# Mutational analysis of a minibinder against a Rhizobium acetyltransferase

The target was an acetyltransferase (GNAT) family protein from Rhizobium.

Target sequence: MAMQLVKVTEAHHWDAYHNIRQLVLYDLRGRDGYDPQHPDEYRDDRVPLLLLQNGVPVGTVRLDPVESERGIVHMVAILPSLQRQGIGRVMMLALEALALDNALGKLELYADPGAVGFYEKLGWSMTDAHRPSPLITRMIPSSQTS

Starting binder sequence: MKKEIEFNLKAKVKRKNLREFVEDVVELMLEVGEEKGIPPLYAILKVDRYDGSDEVTLSVYVPADKSSKEEVKELMSKVEKIVKKSR

Co-folded model of the target and the binder:
Amino acid sequence: MAMQLVKVTEAHHWDAYHNIRQLVLYDLRGRDGYDPQHPDEYRDDRVPLLLLQNGVPVGTVRLDPVESERGIVHMVAILPSLQRQGIGRVMMLALEALALDNALGKLELYADPGAVGFYEKLGWSMTDAHRPSPLITRMIPSSQTS
Amino acid sequence: MKKEIEFNLKAKVKRKNLREFVEDVVELMLEVGEEKGIPPLYAILKVDRYDGSDEVTLSVYVPADKSSKEEVKELMSKVEKIVKKSR
């Protein structure tokens, strides 16, 4: 089983990226209003990513590098499957590796409350629970002390 | 990929069946990727809503130089069975 997290650059990767987001975060939730043309998606300081399983697009995430060697993680979406959470775990671990390659030592996301346990199993920690979507933080281990 | 073949299938899928339809299509795509060794097989599921109906467009992109017509026809036949189940 070959899993690869790739930066979205080709037209069909963009199509899959927007399709997965539209489907998972909107259509399956009964929501309208996804805007694939929103200019934020195409800024050169955003890292749109697509997870491929044996070449099949199965998930999306966007990484926004910000100051202080941090990355904000947005719009995590995994196609529903009979396989529990294995795809999501692979994507988040690959994202951590990519973040280190971009000199980011810390990742942050605002998690749906039902997903906090998933992130905690991956070594993320809730750092602000007093929000409707808790702030969850990952300090990324490095092979080198600075 | 420089050259790709696109196939489109439009089908009406009841909203109550939409999640199961998506799960079935995803499972099929993963099975094909594991069994056939077909280099990148891309499937895009797009839900279009027209006047309260749910219409699903499945677009399949295969490399023109690495996939046979027979393999693509077999895939589309399997997708059609999933569509019939989801109506």

All structures and changes in binding described here were predicted, and none was measured.

## M29I + E34S + K46R

With M29I + E34S + K46R, the binder was predicted to bind less tightly than the starting design, which remained the incumbent. Binder E34 had grazed target Q53 and N54, binder K46 had grazed target N19, and binder M29 had made no lasting contact. The variant could not be placed reliably, and such marginal contacts did not explain the loss.

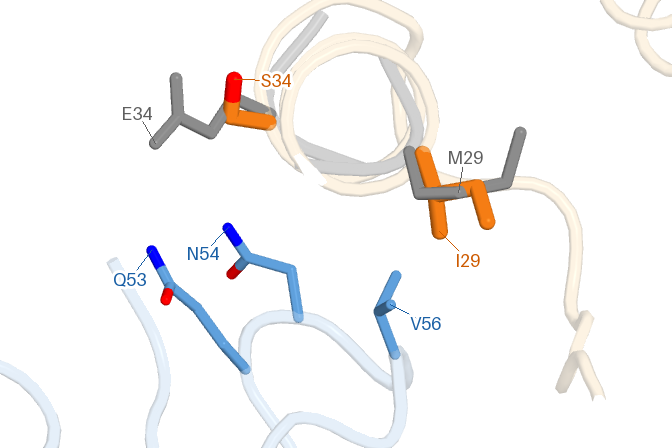
E34S and M29I on the earlier pose near target Q53, N54 and V56, with old side chains gray, new ones orange and target residues blue. These views use one predicted model apiece and draw its polar contacts as dashes; the text goes by what most predictions agree on, which may be fewer bonds.

## E23R

Relative to the incumbent, E23R weakened the predicted interaction and was discarded. The glutamate, in the binder's first helix, had rested against target P80, whereas the arginine variant had no well-defined binding mode. A longer, positively charged side chain may be hard to accommodate beside this proline.

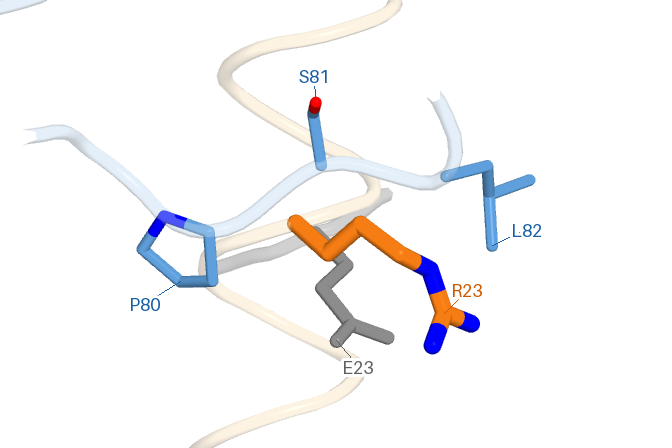
E23R on the earlier pose, with target P80, S81 and L82.

## M1Y + E4H + K46H

M1Y + E4H + K46H seemed to hurt predicted binding and was not kept. Binder M1 and K46 had lightly touched target H12 and N19, respectively, while binder E4, in the first strand, had no stable partner. The variant's placement was uncertain, leaving the cause unresolved.

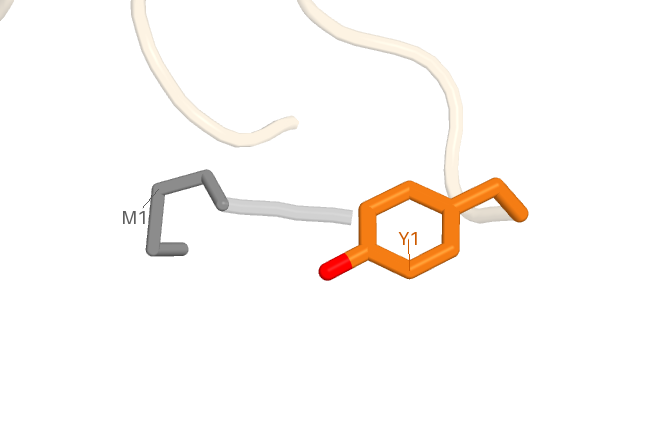
M1Y on the earlier pose, with no target residue close enough to draw.

## G33A + L45I + Y61I

The combination G33A + L45I + Y61I gave a far tighter predicted binder, which became the incumbent. In the binder's second strand, I45 preserved the leucine's contact with target L23 and added a backbone hydrogen bond to target N19. In the helix, A33 brushed target N54 and V56 where glycine had made no steady contact, and binder L30 gained contact with target V56. Position 61, in the third strand, engaged the target neither before nor after.

Isoleucine favors an extended backbone and may have positioned the strand for hydrogen bonding, while alanine generally stabilizes a helix relative to glycine. No mutation could be credited individually.

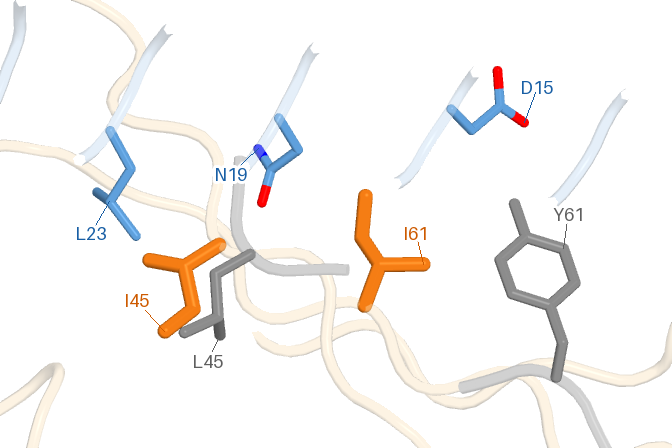
L45I and Y61I, with target D15, N19 and L23.

## V26I + L30V + V47F

With V26I + L30V + V47F, the binder was expected to bind far less tightly, and the incumbent stood. Each position kept its partners: binder 26 met target L79, binder 30 met target Q53 and V56, and binder 47 met target D27. The contacts therefore offered no explanation, although the added bulk at 26 or 47 may have fitted poorly.

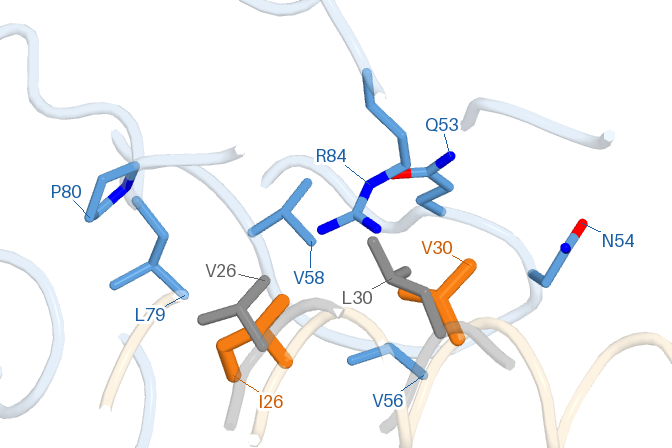
L30V and V26I, with target Q53, N54, V56, V58, L79, P80 and R84.

## M29I + Y42R + V47M

Compared with the incumbent, M29I + Y42R + V47M made the modelled interaction much weaker and was dropped. Binder Y42 had lain against target P57, binder V47 against target D27, and binder M29 just within reach of target V56. No dependable arrangement emerged for the variant. Exchanging an aromatic ring that suits proline for a flexible, charged group was a plausible cause, but was not tested alone.

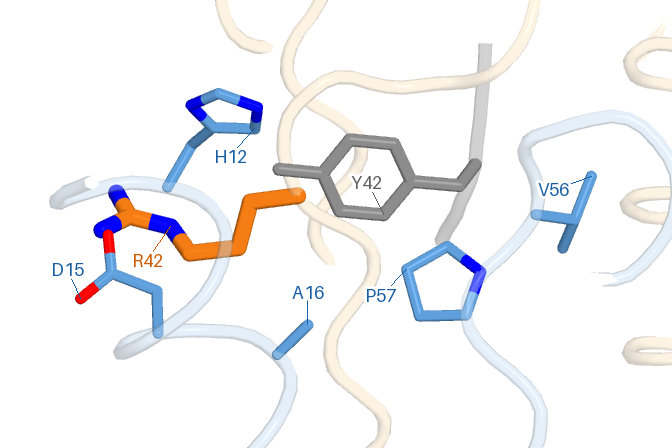
Y42R on the earlier pose, with target H12, D15, A16, V56 and P57.

## R19I + A33N + V47R

R19I + A33N + V47R appeared to hurt predicted binding severely and was rejected. Binder I19 retained the arginine's contact with target L28, binder N33 replaced a glancing contact with a hydrogen bond to the backbone of target N54, and binder R47 formed a salt bridge with target D27, where valine had simply packed.

The binder also shifted. Its E23 gained a hydrogen bond to the backbone of target S81 and its I44 moved from target N19 to H12, while its L18 and V22 lost target L28 and P80, respectively. The new polar bonds apparently did not compensate for the disturbed packing.

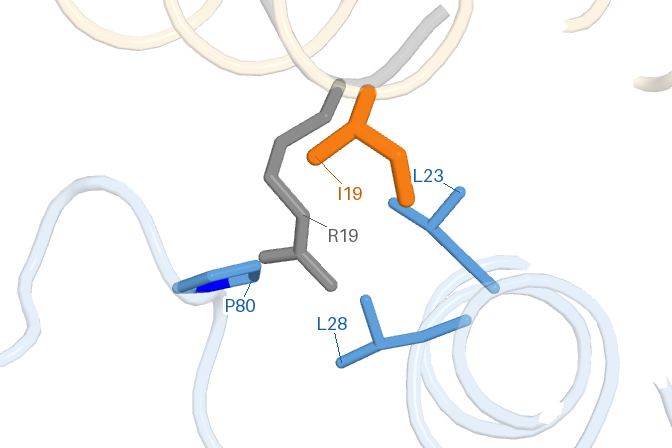
R19I with target L23, L28 and P80, the old binder superimposed on the new pose.

## R49K

The single mutation R49K yielded a tighter predicted binder and was carried forward. Neither residue at this loop position contacted the target consistently. Elsewhere, binder E23 gained target L82 and binder Y42 gained target V56, while binder I45 lost its packing against target L23. Since the charge was conserved, the benefit was presumably indirect, and the contacts did not establish its origin.

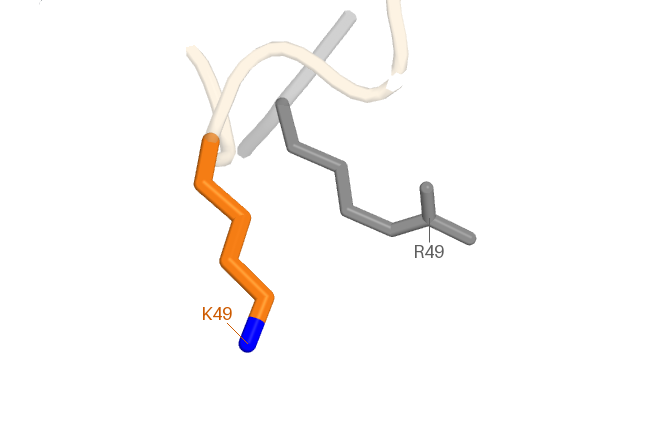
R49K, with no target residue near enough to be shown.

## V22I + E23A + E34K

With V22I + E23A + E34K, predicted binding was far weaker, so the incumbent was retained. All three helix positions had been engaged: V22 with target L23 and P80, E23 with target P80 and L82, and E34 in a salt bridge with target R84. The variant could not be positioned with confidence, so crowding, lost packing and charge reversal could not be told apart.

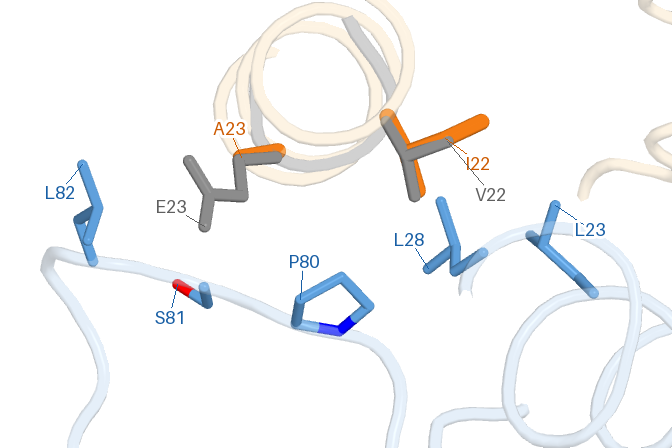
E23A and V22I on the earlier pose, with target L23, L28, P80, S81 and L82.

## V22I

Relative to the incumbent, V22I alone made the predicted interaction much weaker and was discarded. Valine had fitted against target L23 and P80, but isoleucine held no stable contact. The binder moved, and its E23, E27 and M29 lost target L82, Q83 and V56, respectively. The site seemed too snug for even one more methylene group, and this mutation could have accounted for the preceding result.

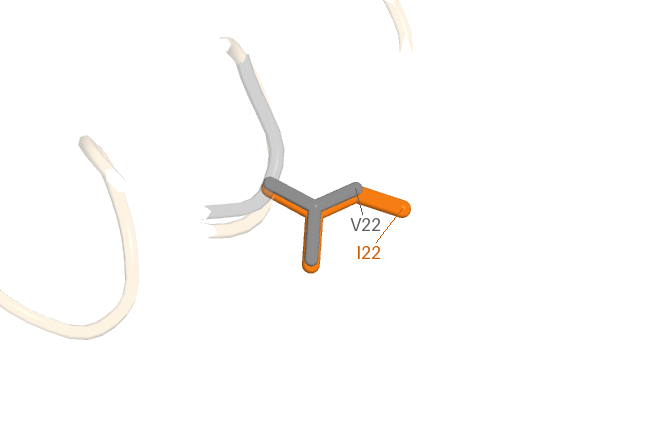
V22I, with the old binder superimposed on the new pose and no target residue within drawing distance.

## R15Q + E23M + K46M

R15Q + E23M + K46M seemed to impair modelled binding greatly and was not adopted. Binder R15 had skimmed target D27 and G30, binder K46 had skimmed target N19, and binder E23 had sat against target P80 and L82. No reliable complex was obtained. Methionine, like arginine, may have suited position 23 poorly, although two positive charges were also removed.

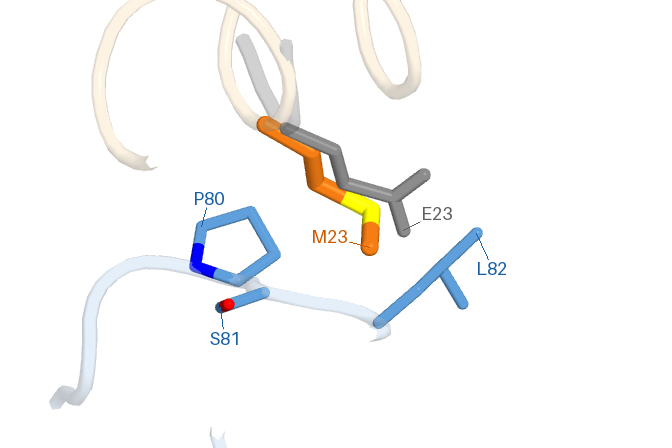
E23M on the earlier pose, with target P80, S81 and L82.

## L30F + P40R + Y42W

The variant L30F + P40R + Y42W was a far looser predicted binder than the incumbent and was set aside. Binder L30 had contacted target Q53, V56 and R84, binder loop residue P40 had met target G55 and V56, and binder Y42 had met target V56 and P57. Enlarging three side chains around the same target segment may have crowded it, though the variant's geometry was too uncertain to confirm this.

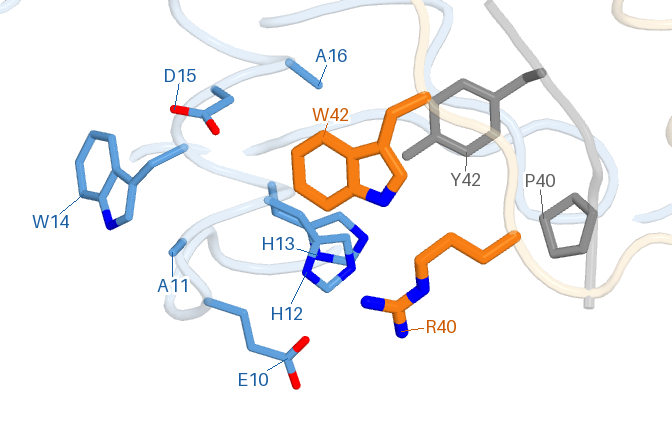
Y42W and P40R on the earlier pose, with target E10 through A16.

## E34K

With E34K, the binder was predicted to bind about as tightly, and the incumbent was unchanged. The salt bridge to target R84 gave way to a faint contact with target N54. Binder R19 gained target P80, and binder E23 exchanged target L82 for S81. This salt bridge thus appeared dispensable, perhaps because water competes effectively for charged groups at a surface.

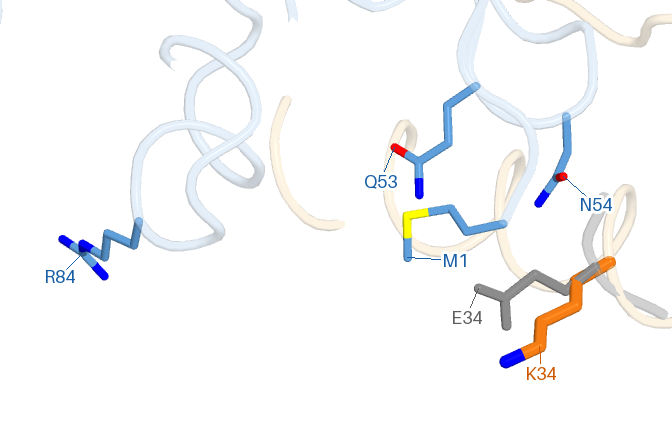
E34K, with target M1, Q53, N54 and R84.

## E23A + P40Y + A43P

Against the incumbent, E23A + P40Y + A43P strengthened the predicted interaction, and all three mutations were carried forward. Binder A23 kept target P80 but gave up L82, and binder Y40 kept target G55 but gave up V56. Binder P43 settled against target P57, where alanine had made no steady contact.

Binder L41 also formed a backbone-to-backbone hydrogen bond with target G55. Binder R19 and L30 gained target P80 and V58, respectively, while binder Y42 lost target V56. Proline may have stiffened the strand in a useful conformation, but the individual contributions were not separated.

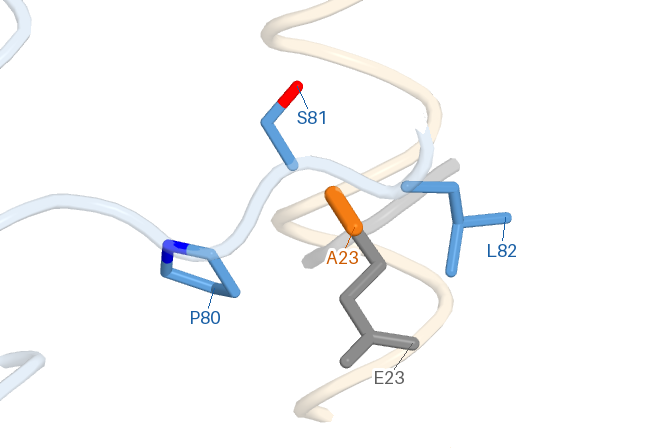
E23A, with target P80, S81 and L82.

## L30V

L30V seemed neutral for predicted binding and was not retained. Valine preserved the contacts with target Q53 and V56 but no longer reached V58 or R84. Binder E27 lost its salt bridge to target R84 and binder Y40 lost target G55, whereas binder E34 gained a hydrogen bond to target N54 and binder P43 gained target V56. These changes may have offset one another. The tolerance also pointed toward the other two mutations in V26I + L30V + V47F, although that background differed.

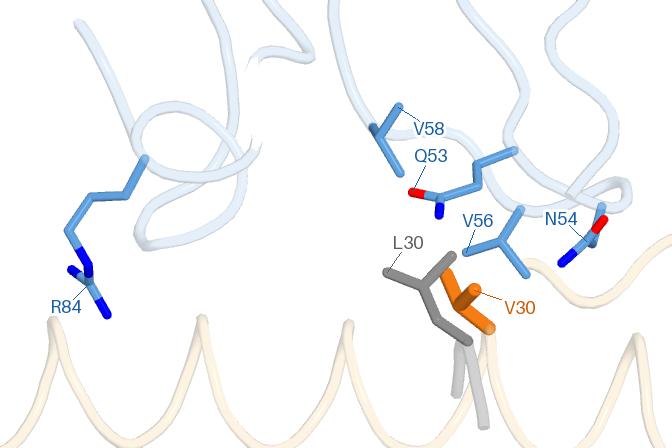
L30V, with target Q53, N54, V56, V58 and R84.

## Y40F + P43Q + I45L

The combination Y40F + P43Q + I45L produced a much looser predicted binder and was rejected. Binder residue 40 moved from target G55 to H13, and binder Q43 only grazed target V56, P57 and L79 in place of proline's packing against P57. Binder L45 still met target L23 but lacked the backbone hydrogen bond to N19. Binder R19 and L30 lost target P80 and V58, and the salt bridge from binder E27 to target R84 disappeared.

The hydrogen bond had also been absent with the original leucine, which suggested a preference for isoleucine without isolating it.

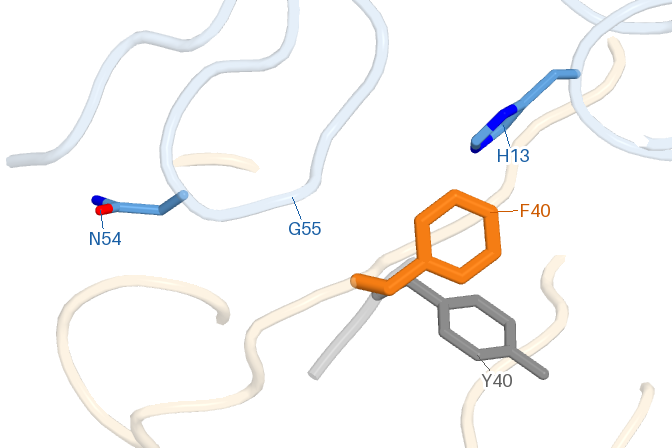
Y40F, with target H13, N54 and G55.

## Y42G + I45V + V47F

With Y42G + I45V + V47F, the binder was computed to bind far less tightly, and the incumbent stood. Binder Y42 had been nestled among target H12, H13, A16, L50, L52 and P57, whereas glycine merely brushed target V56 and P57. Binder V45 lost the hydrogen bond and only just reached target N19 and L23. Binder F47 added target L23 to its contact with D27.

In the binder's helix, L30 gained target L82, but E27 lost target Q83 and R84, and M29 lost target V56. Emptying the tyrosine's site was probably costly, although the other mutations may have contributed.

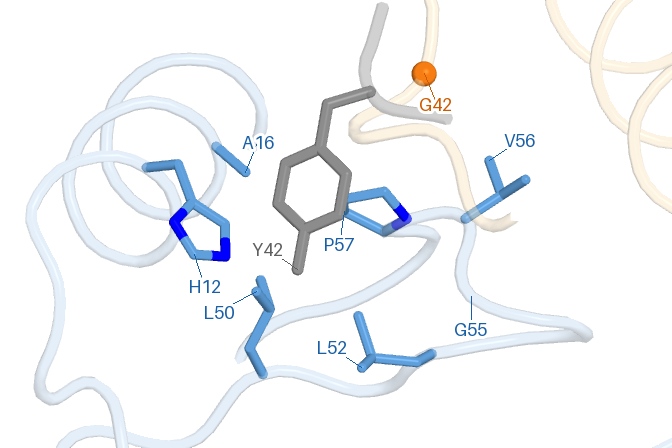
Y42G, with target H12, A16, L50, L52, G55, V56 and P57.

## L30W

Relative to the incumbent, L30W made the predicted interaction far weaker and was discarded. Tryptophan kept the contacts with target Q53, V56 and R84 but not V58. Binder E27 lost its salt bridge to target R84, and binder M29 and Y40 lost target V56 and G55, respectively. Because valine had shed several of the same contacts without penalty, the bulk of the indole ring was the likelier cause.

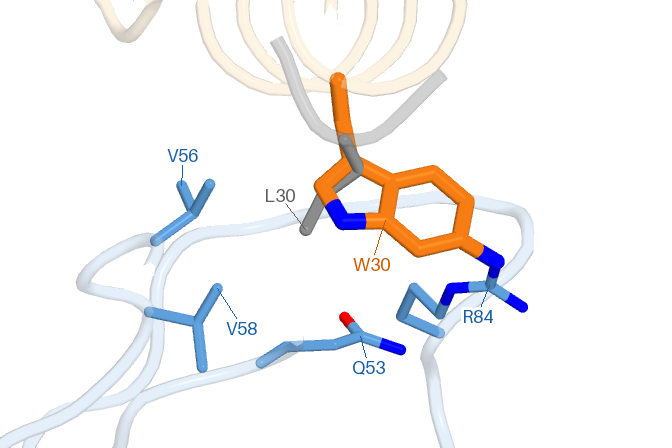
L30W, with target Q53, V56, V58 and R84.

## The resulting design and the target's preferences

The best design overall carried E23A + G33A + P40Y + A43P + L45I + R49K + Y61I. It was predicted to bind far more tightly than the starting design, through a confidently modelled interface.

Final binder sequence: MKKEIEFNLKAKVKRKNLREFVADVVELMLEVAEEKGIPYLYPIIKVDKYDGSDEVTLSVIVPADKSSKEEVKELMSKVEKIVKKSR

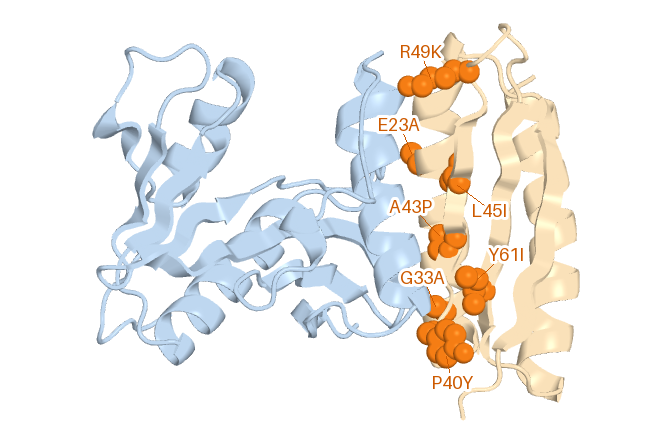
The whole final complex, with the target pale blue, the binder pale orange and side chains that differ from the start as orange spheres.

The predictions favored a binder whose first helix presented small or medium aliphatic side chains to the target. Binder V22 and A23 lay against target P80, binder V26 against target L79, and binder L30 against target Q53, V56, V58 and R84. Position 22 favored valine over isoleucine, while position 30 accepted leucine or valine. Around these, binder L18 and R19 covered target L28, binder M29 met target V56, and binder E27 supplied a hydrogen bond to target S81 and a salt bridge to target R84.

Along the second strand and its preceding loop, the predictions favored close packing combined with backbone hydrogen bonds, from binder L41 to target G55 and from binder I45 to target N19. Binder Y42 occupied the site between the target's H12–A16 stretch and its L50, L52 and P57. Binder Y40 met target G55, P43 met target P57, I44 met target D15, A16 and N19, and V47 met target D27. Support for tyrosine at 42, proline at 43, isoleucine at 45 and valine at 47 came only from combined mutations and was correspondingly less certain.

The predictions most clearly disfavored larger side chains at binder positions 22, 23 and 30, as V22I, E23R and L30W each showed alone. Every variant that replaced binder Y42 or V47 also fared far worse. Salt bridges were a poor guide, since one was lost without cost and another appeared in a much weaker predicted binder. On this surface, the predictions favored a close steric fit over additional bulk or charge pairing.